The target is a periplasmic thioredoxin of cytochrome c-type biogenesis from Psychromonas, possibly just one domain of it, and the starting design is a 91-residue minibinder that lays its strands across a mostly helical face.

Target sequence: MIKQTNLEQLQKSLSENETCVVNLTADWCSDCTDQSLNLETFSEKLSDKNINVYTLSMQKEKKVYLSPEHQSFTESVGGHGFPRTVLIINGKVIDAENVEIISATQLDELAQKFLQQL

Starting design: NRIKEVKIKIAKELGAKKYVGIYSPKVANLFLRAKASLEEIKKVAEKALKEYGVKADVTVTPGDDDWVNILFIPKGDEKFGEPEIFSYNEN

Predicted structure:
Amino acid sequence: MIKQTNLEQLQKSLSENETCVVNLTADWCSDCTDQSLNLETFSEKLSDKNINVYTLSMQKEKKVYLSPEHQSFTESVGGHGFPRTVLIINGKVIDAENVEIISATQLDELAQKFLQQL
Amino acid sequence: NRIKEVKIKIAKELGAKKYVGIYSPKVANLFLRAKASLEEIKKVAEKALKEYGVKADVTVTPGDDDWVNILFIPKGDEKFGEPEIFSYNEN
């Protein structure tokens, strides 16, 4: 099941050494909306390993981050580009290079890729 | 990455057992649990910045429970270095 989160909750998860996936989005992003149609199936593939899949909005309007901290987090995982689907293992960013992975087939391949790194 | 060392120093001075630091060239934050007042936290942060020679404006805001966020914005031509996320849990 996809879980909405916010930056405060995600930082707490990192500090607790959670292994999870976080999907960084922007509220104005049509690719993010399209991706959302396929995220539940993606999350189900990860749930067998008890991997939570979070979604987190970084911008409500184009080029306007919700806060300086949201901007810093985005920059620390590779910069602009939404949606960005990030693998975190034991509170550490392991794979943050997956941008615009939208279709069901692409997300299935991404889930397999992430599962191999666990 | 003097800002990372500054943030670790702050967390140690405040006795924080859990924290996350995020930085990029133009922005950094430290999110930690501490019972100190927001004013005391700001003073600790400013002292650590001075000790390490890092020029930044500091904003401290409360989170839920005893969590506190410390925001650093570089002053002048200061830059915090290559982006990184780091975390600590004493457990």

In the middle, the binder's Val20, Ile22, Phe31 and Ile85 cover a patch formed by the target's Gln11, Leu14, Phe73 and their neighbors. The binder's Val27 and Leu71 rest against the target's Pro68, while hydrogen bonds and a salt bridge tie down the polar surroundings. All structures and effects described here are computed, with each model judged at its interface, and none has been measured.

## Position 18: serine

With serine in place of Lys18, predicted binding is essentially unchanged. The lysine lies against the target's Glu16 and forms a salt bridge with it, whereas serine only grazes the target's Ser15. The ion pair seems dispensable in this design, but removing it gains nothing, so lysine stays.

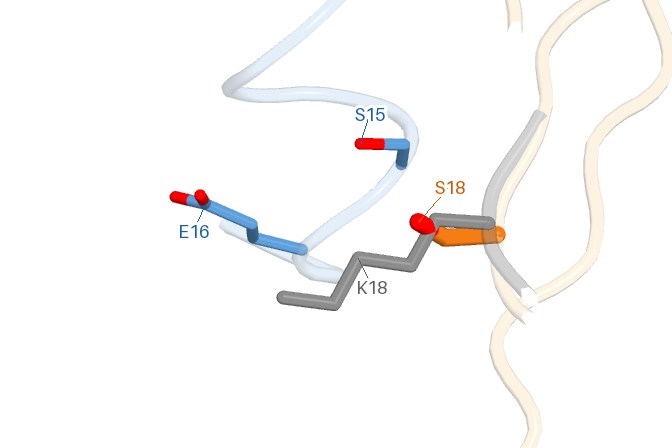
Serine in place of Lys18 near the target's Ser15 and Glu16, with the old side chain gray, the new one orange and target residues blue. Only one of the repeated predictions is pictured each time, with dashes for its possible hydrogen bonds; the description keeps to bonds found in a majority of the models.

## Position 28: methionine

Methionine in place of Ala28 is predicted to destabilize the complex. Alanine hardly reaches the target's Ser72, and methionine finds no lasting partner. The binder also loses packing between its Ser24 and the target's Glu75, and between its Leu71 and the target's Pro68, suggesting that the added bulk disturbs the surrounding fit.

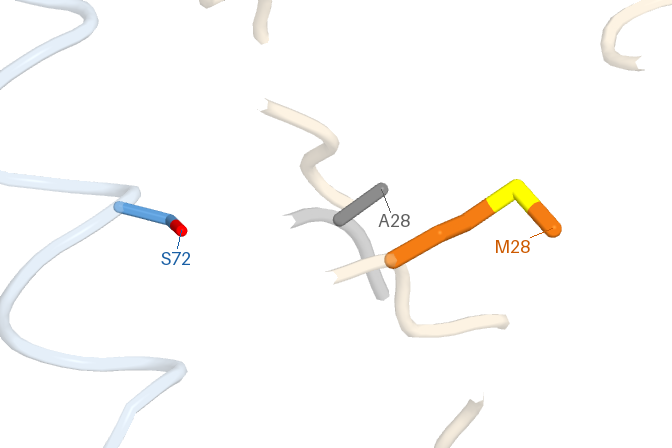
Methionine in place of Ala28, with the target's Ser72.

## Position 83: lysine

Putting lysine in place of Pro83 sends computed binding sharply down. This loop proline sits against the target's Glu75 and Ser76. Lysine could in principle pair with the glutamate, yet the variant has no reliable bound arrangement. The rigid ring may be needed to shape the loop.

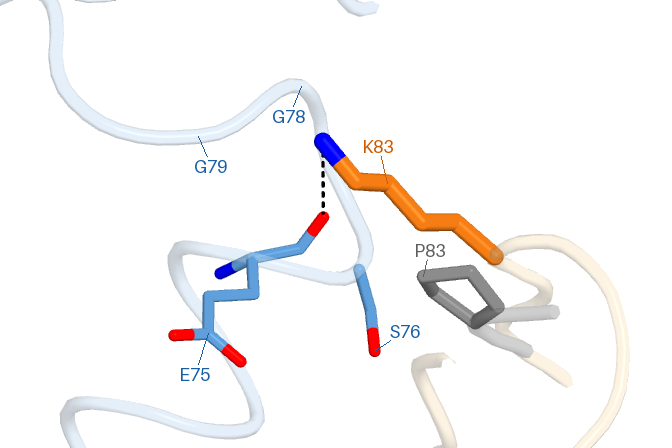
Lysine in place of Pro83, with the target's Glu75, Ser76, Gly78 and Gly79.

## Position 64: histidine

Predicted binding is greatly reduced by histidine in place of Asp64. The aspartate packs against the target's Glu8 and makes a backbone hydrogen bond to it, despite their like charges. Histidine would remove that repulsion, but the binder can no longer be placed with confidence, so the cause remains uncertain.

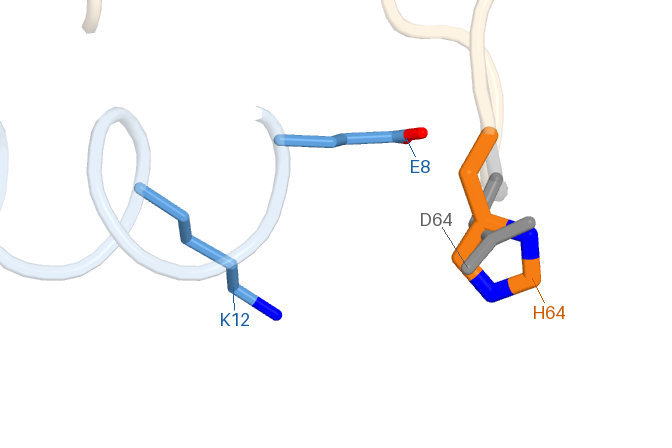
Histidine in place of Asp64, with the target's Glu8 and Lys12.

## Position 27: serine

Serine in place of Val27 is predicted to stabilize the complex. Valine simply leans on the target's Pro68 and Ser72. Serine hydrogen-bonds to the Pro68 backbone and engages Ser72 through both its side chain and its backbone. The binder's Ser24 also gains a hydrogen bond to the target's Ser72, and its Ile73 settles onto Pro68. A small hydroxyl group probably suits this polar spot better than a branched hydrocarbon. This variant becomes the best design so far.

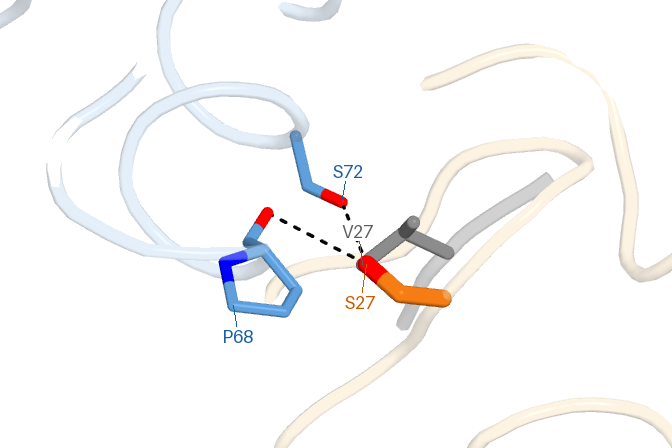
Serine in place of Val27, with the target's Pro68 and Ser72.

## Position 71: methionine

On the Ser27 design, methionine in place of Leu71 makes computed binding go down steeply. Leucine packs against the target's Pro68 and Glu69, while the variant yields no dependable docking. Both side chains are hydrophobic, so leucine's compact, branched shape may be what matters.

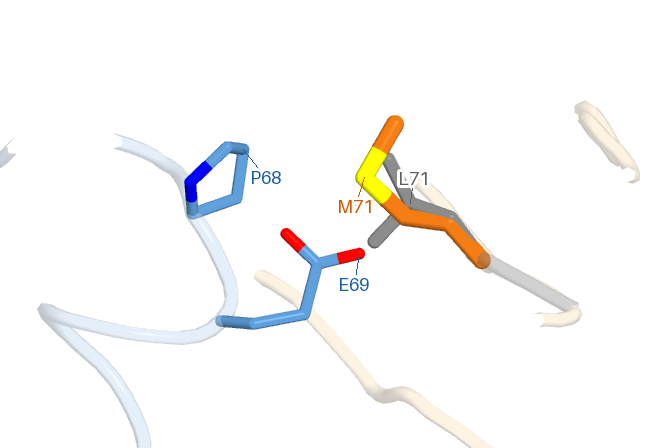
Methionine in place of Leu71, laid onto the earlier design's pose, with the target's Pro68 and Glu69.

## Position 64: tyrosine

Tyrosine in place of Asp64 is predicted to destabilize the complex severely. In the best design so far, the aspartate also forms a salt bridge with the target's Lys12, which tyrosine cannot supply. As with histidine, no trustworthy bound model emerges. Both rings may be too bulky here, and neither offers a negative charge.

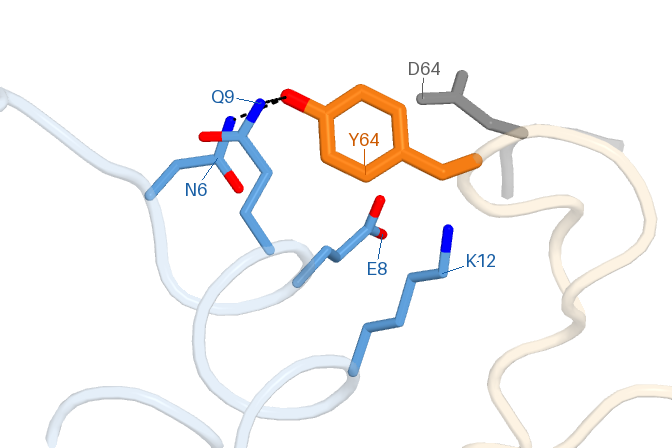
Tyrosine in place of Asp64, with the target's Asn6, Glu8, Gln9 and Lys12.

## Position 87: alanine

Predicted binding is improved with alanine in place of Ser87. Serine only brushes the target's Leu14 and Gly91, but alanine packs against Leu14. A methyl group is likely a better neighbor for leucine than a hydroxyl that finds no partner on the target. The best design so far now carries both Ser27 and Ala87.

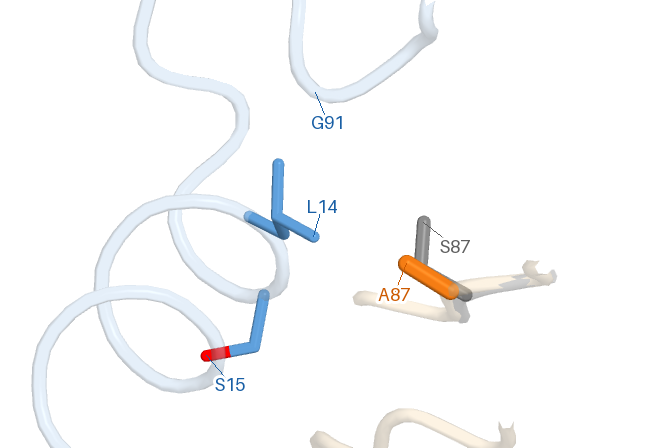
Alanine in place of Ser87, with the target's Leu14, Ser15 and Gly91.

## Position 18: serine in the new background

When serine in place of Lys18 is tried on this design, computed binding goes down. Again the salt bridge and packing with the target's Glu16 give way to a faint touch on Ser15. This time the binder's Val20 also loses its contact with the target's Ser15. That extra loss may explain why a previously neutral mutation now has a cost.

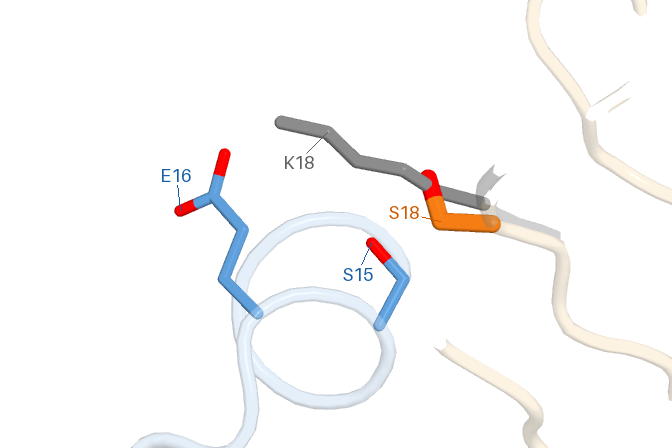
Serine in place of Lys18, with the target's Ser15 and Glu16.

## Position 71: methionine in the new background

With Ala87 present, methionine in place of Leu71 again leaves predicted binding greatly reduced. Methionine gives up the target's Pro68 and scarcely meets Glu69. The binder's Ile73 also leaves Pro68, its Ser24 loses the hydrogen bond to the target's Glu75, and its Asp64 loses the salt bridge to the target's Lys12. Leucine appears to help seat the whole sheet.

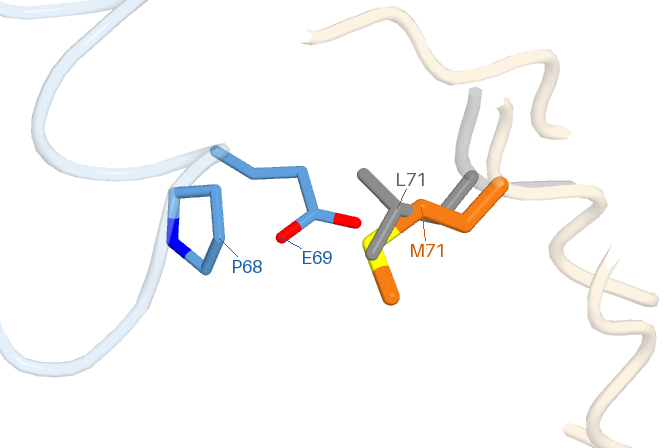
Methionine in place of Leu71, with the target's Pro68 and Glu69.

## Position 20: isoleucine

Isoleucine in place of Val20 lowers computed binding. Valine packs against the target's Gln11, Leu14 and Ser15, and isoleucine keeps the first two but loses Ser15. The site seems already well filled, so an extra carbon may only shift the fit.

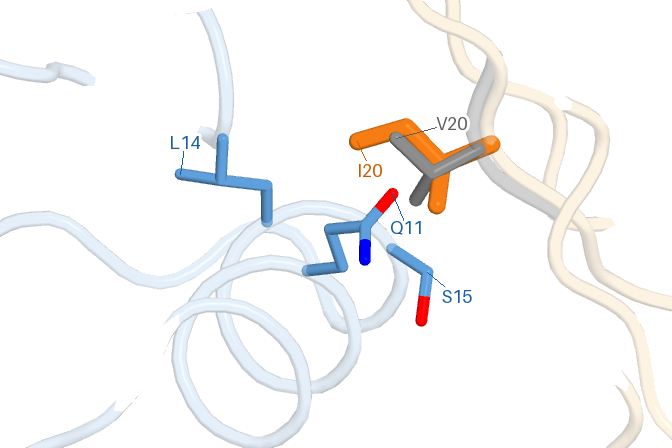
Isoleucine in place of Val20, with the target's Gln11, Leu14 and Ser15.

## Position 63: glutamate

Glutamate in place of Gly63 is predicted to destabilize the complex strongly. Glycine makes only glancing contact with the target's Glu8, whereas glutamate presses a like charge against it. The binder's Asp64 loses its backbone hydrogen bond to Glu8, and its Lys18 stops packing on the target's Glu16. Repulsion and the loss of glycine's flexibility could both contribute.

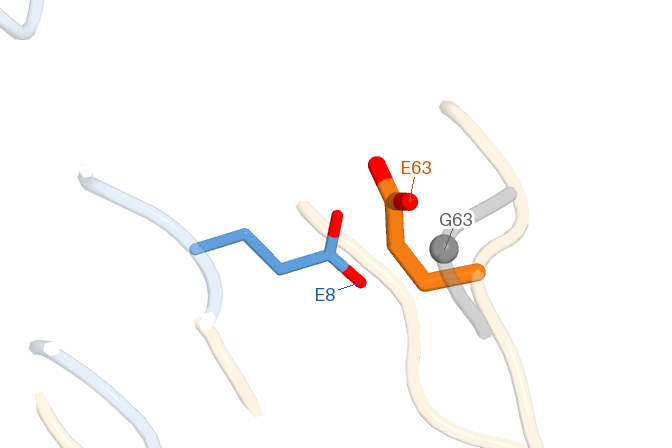
Glutamate in place of Gly63, with the target's Glu8.

## Position 84: phenylalanine

Computed binding goes far down with phenylalanine in place of Glu84. Either residue only skims the target's Ser76, and the binder's Ile73 loses its packing on the target's Pro68. These modest changes do not explain so large a drop.

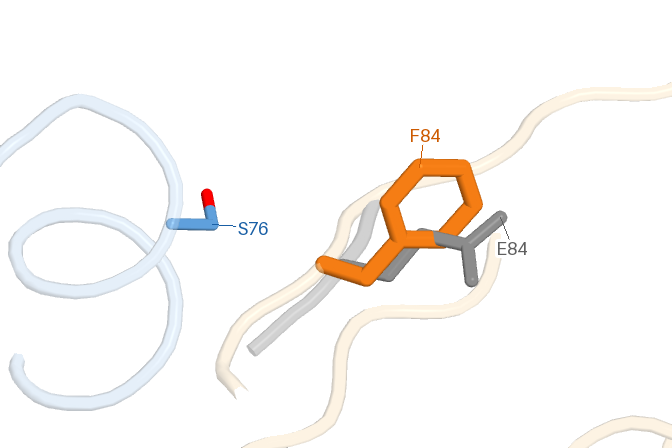
Phenylalanine in place of Glu84, with the target's Ser76.

## Position 67: tyrosine

Tyrosine in place of Trp67 leaves predicted binding about the same. Both rings pack against the target's Lys12, whose long side chain suits an aromatic face, although the binder's Asp64 loses its salt bridge to that lysine. With no clear gain, tryptophan stays.

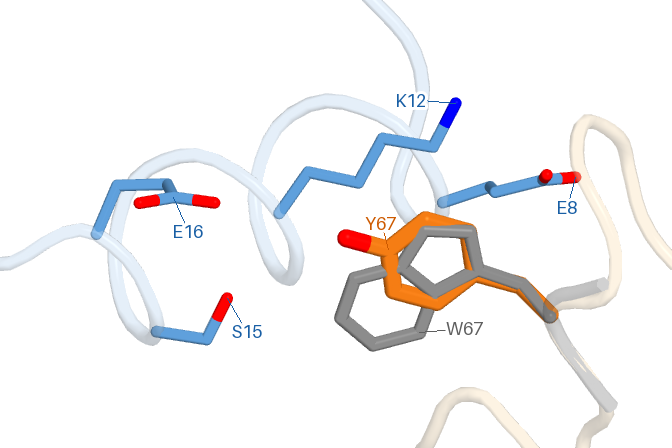
Tyrosine in place of Trp67, with the target's Glu8, Lys12, Ser15 and Glu16.

## Position 69: glutamine

With glutamine in place of Asn69, predicted binding is sharply reduced. The binder's asparagine hydrogen-bonds to the target's Glu69, while the variant settles into no convincing bound position. Glutamine carries the same amide one carbon farther out, which suggests that reach matters here.

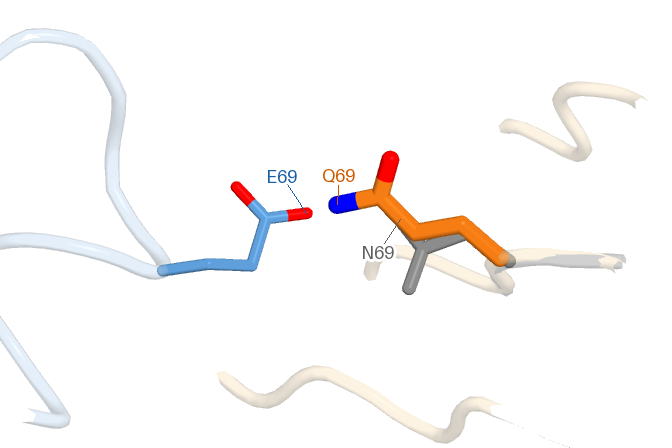
Glutamine in place of Asn69, laid onto the earlier design's pose, with the target's Glu69.

## Position 84: threonine

Threonine in place of Glu84 is predicted to destabilize the complex markedly. Contact with the target's Ser76 remains marginal, and the binder's Val20 slips off the target's Ser15. As with phenylalanine, the contacts leave the size of the loss unexplained. Glutamate may contribute indirectly, through its charge or the binder's own fold.

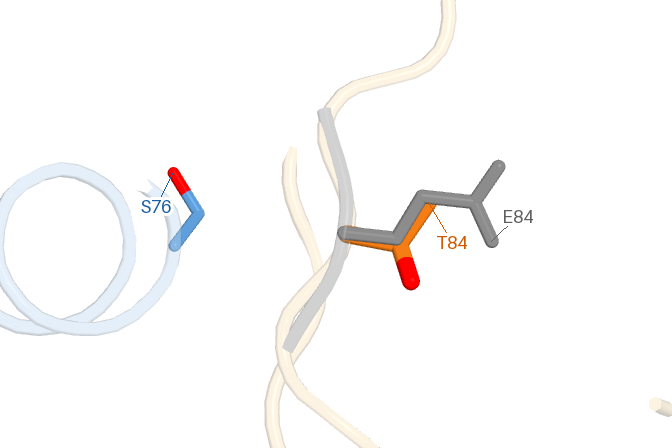
Threonine in place of Glu84, with the target's Ser76.

## What this target wants

The best design overall carries serine in place of Val27 and alanine in place of Ser87. Its interface is confidently modelled, and its predicted binding is greatly improved over the start. In this model the binder's Ser27 keeps a hydrogen bond to the target's Ser72, though the one to Pro68 no longer appears.

Final design: NRIKEVKIKIAKELGAKKYVGIYSPKSANLFLRAKASLEEIKKVAEKALKEYGVKADVTVTPGDDDWVNILFIPKGDEKFGEPEIFAYNEN

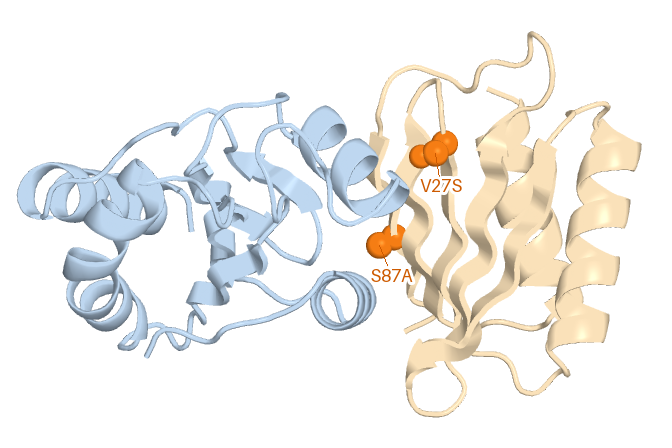
The whole final complex, with the target pale blue, the binder pale orange and the side chains that differ from the start as orange spheres.

The predictions favor small side chains matched to their neighbors: serine at binder position 27 facing the target's Ser72, and alanine at 87 and valine at 20 against its Leu14. They also favor keeping the binder's Leu71 on the target's Pro68, Asn69 on its Glu69, Pro83 on its Glu75 and Ser76, and Lys18 on its Glu16. Near the target's Lys12, they favor aspartate at binder position 64 and accept either tryptophan or tyrosine at 67. The binder's Ile22, Phe31 and Ile85 supply central packing but are untested.

In the binder, the models argue against extra bulk at 20 and 28, longer look-alikes at 69 and 71, rings at 64, and glutamate at 63 beside the target's Glu8. They also favor leaving Glu84 alone, however little of the target it touches.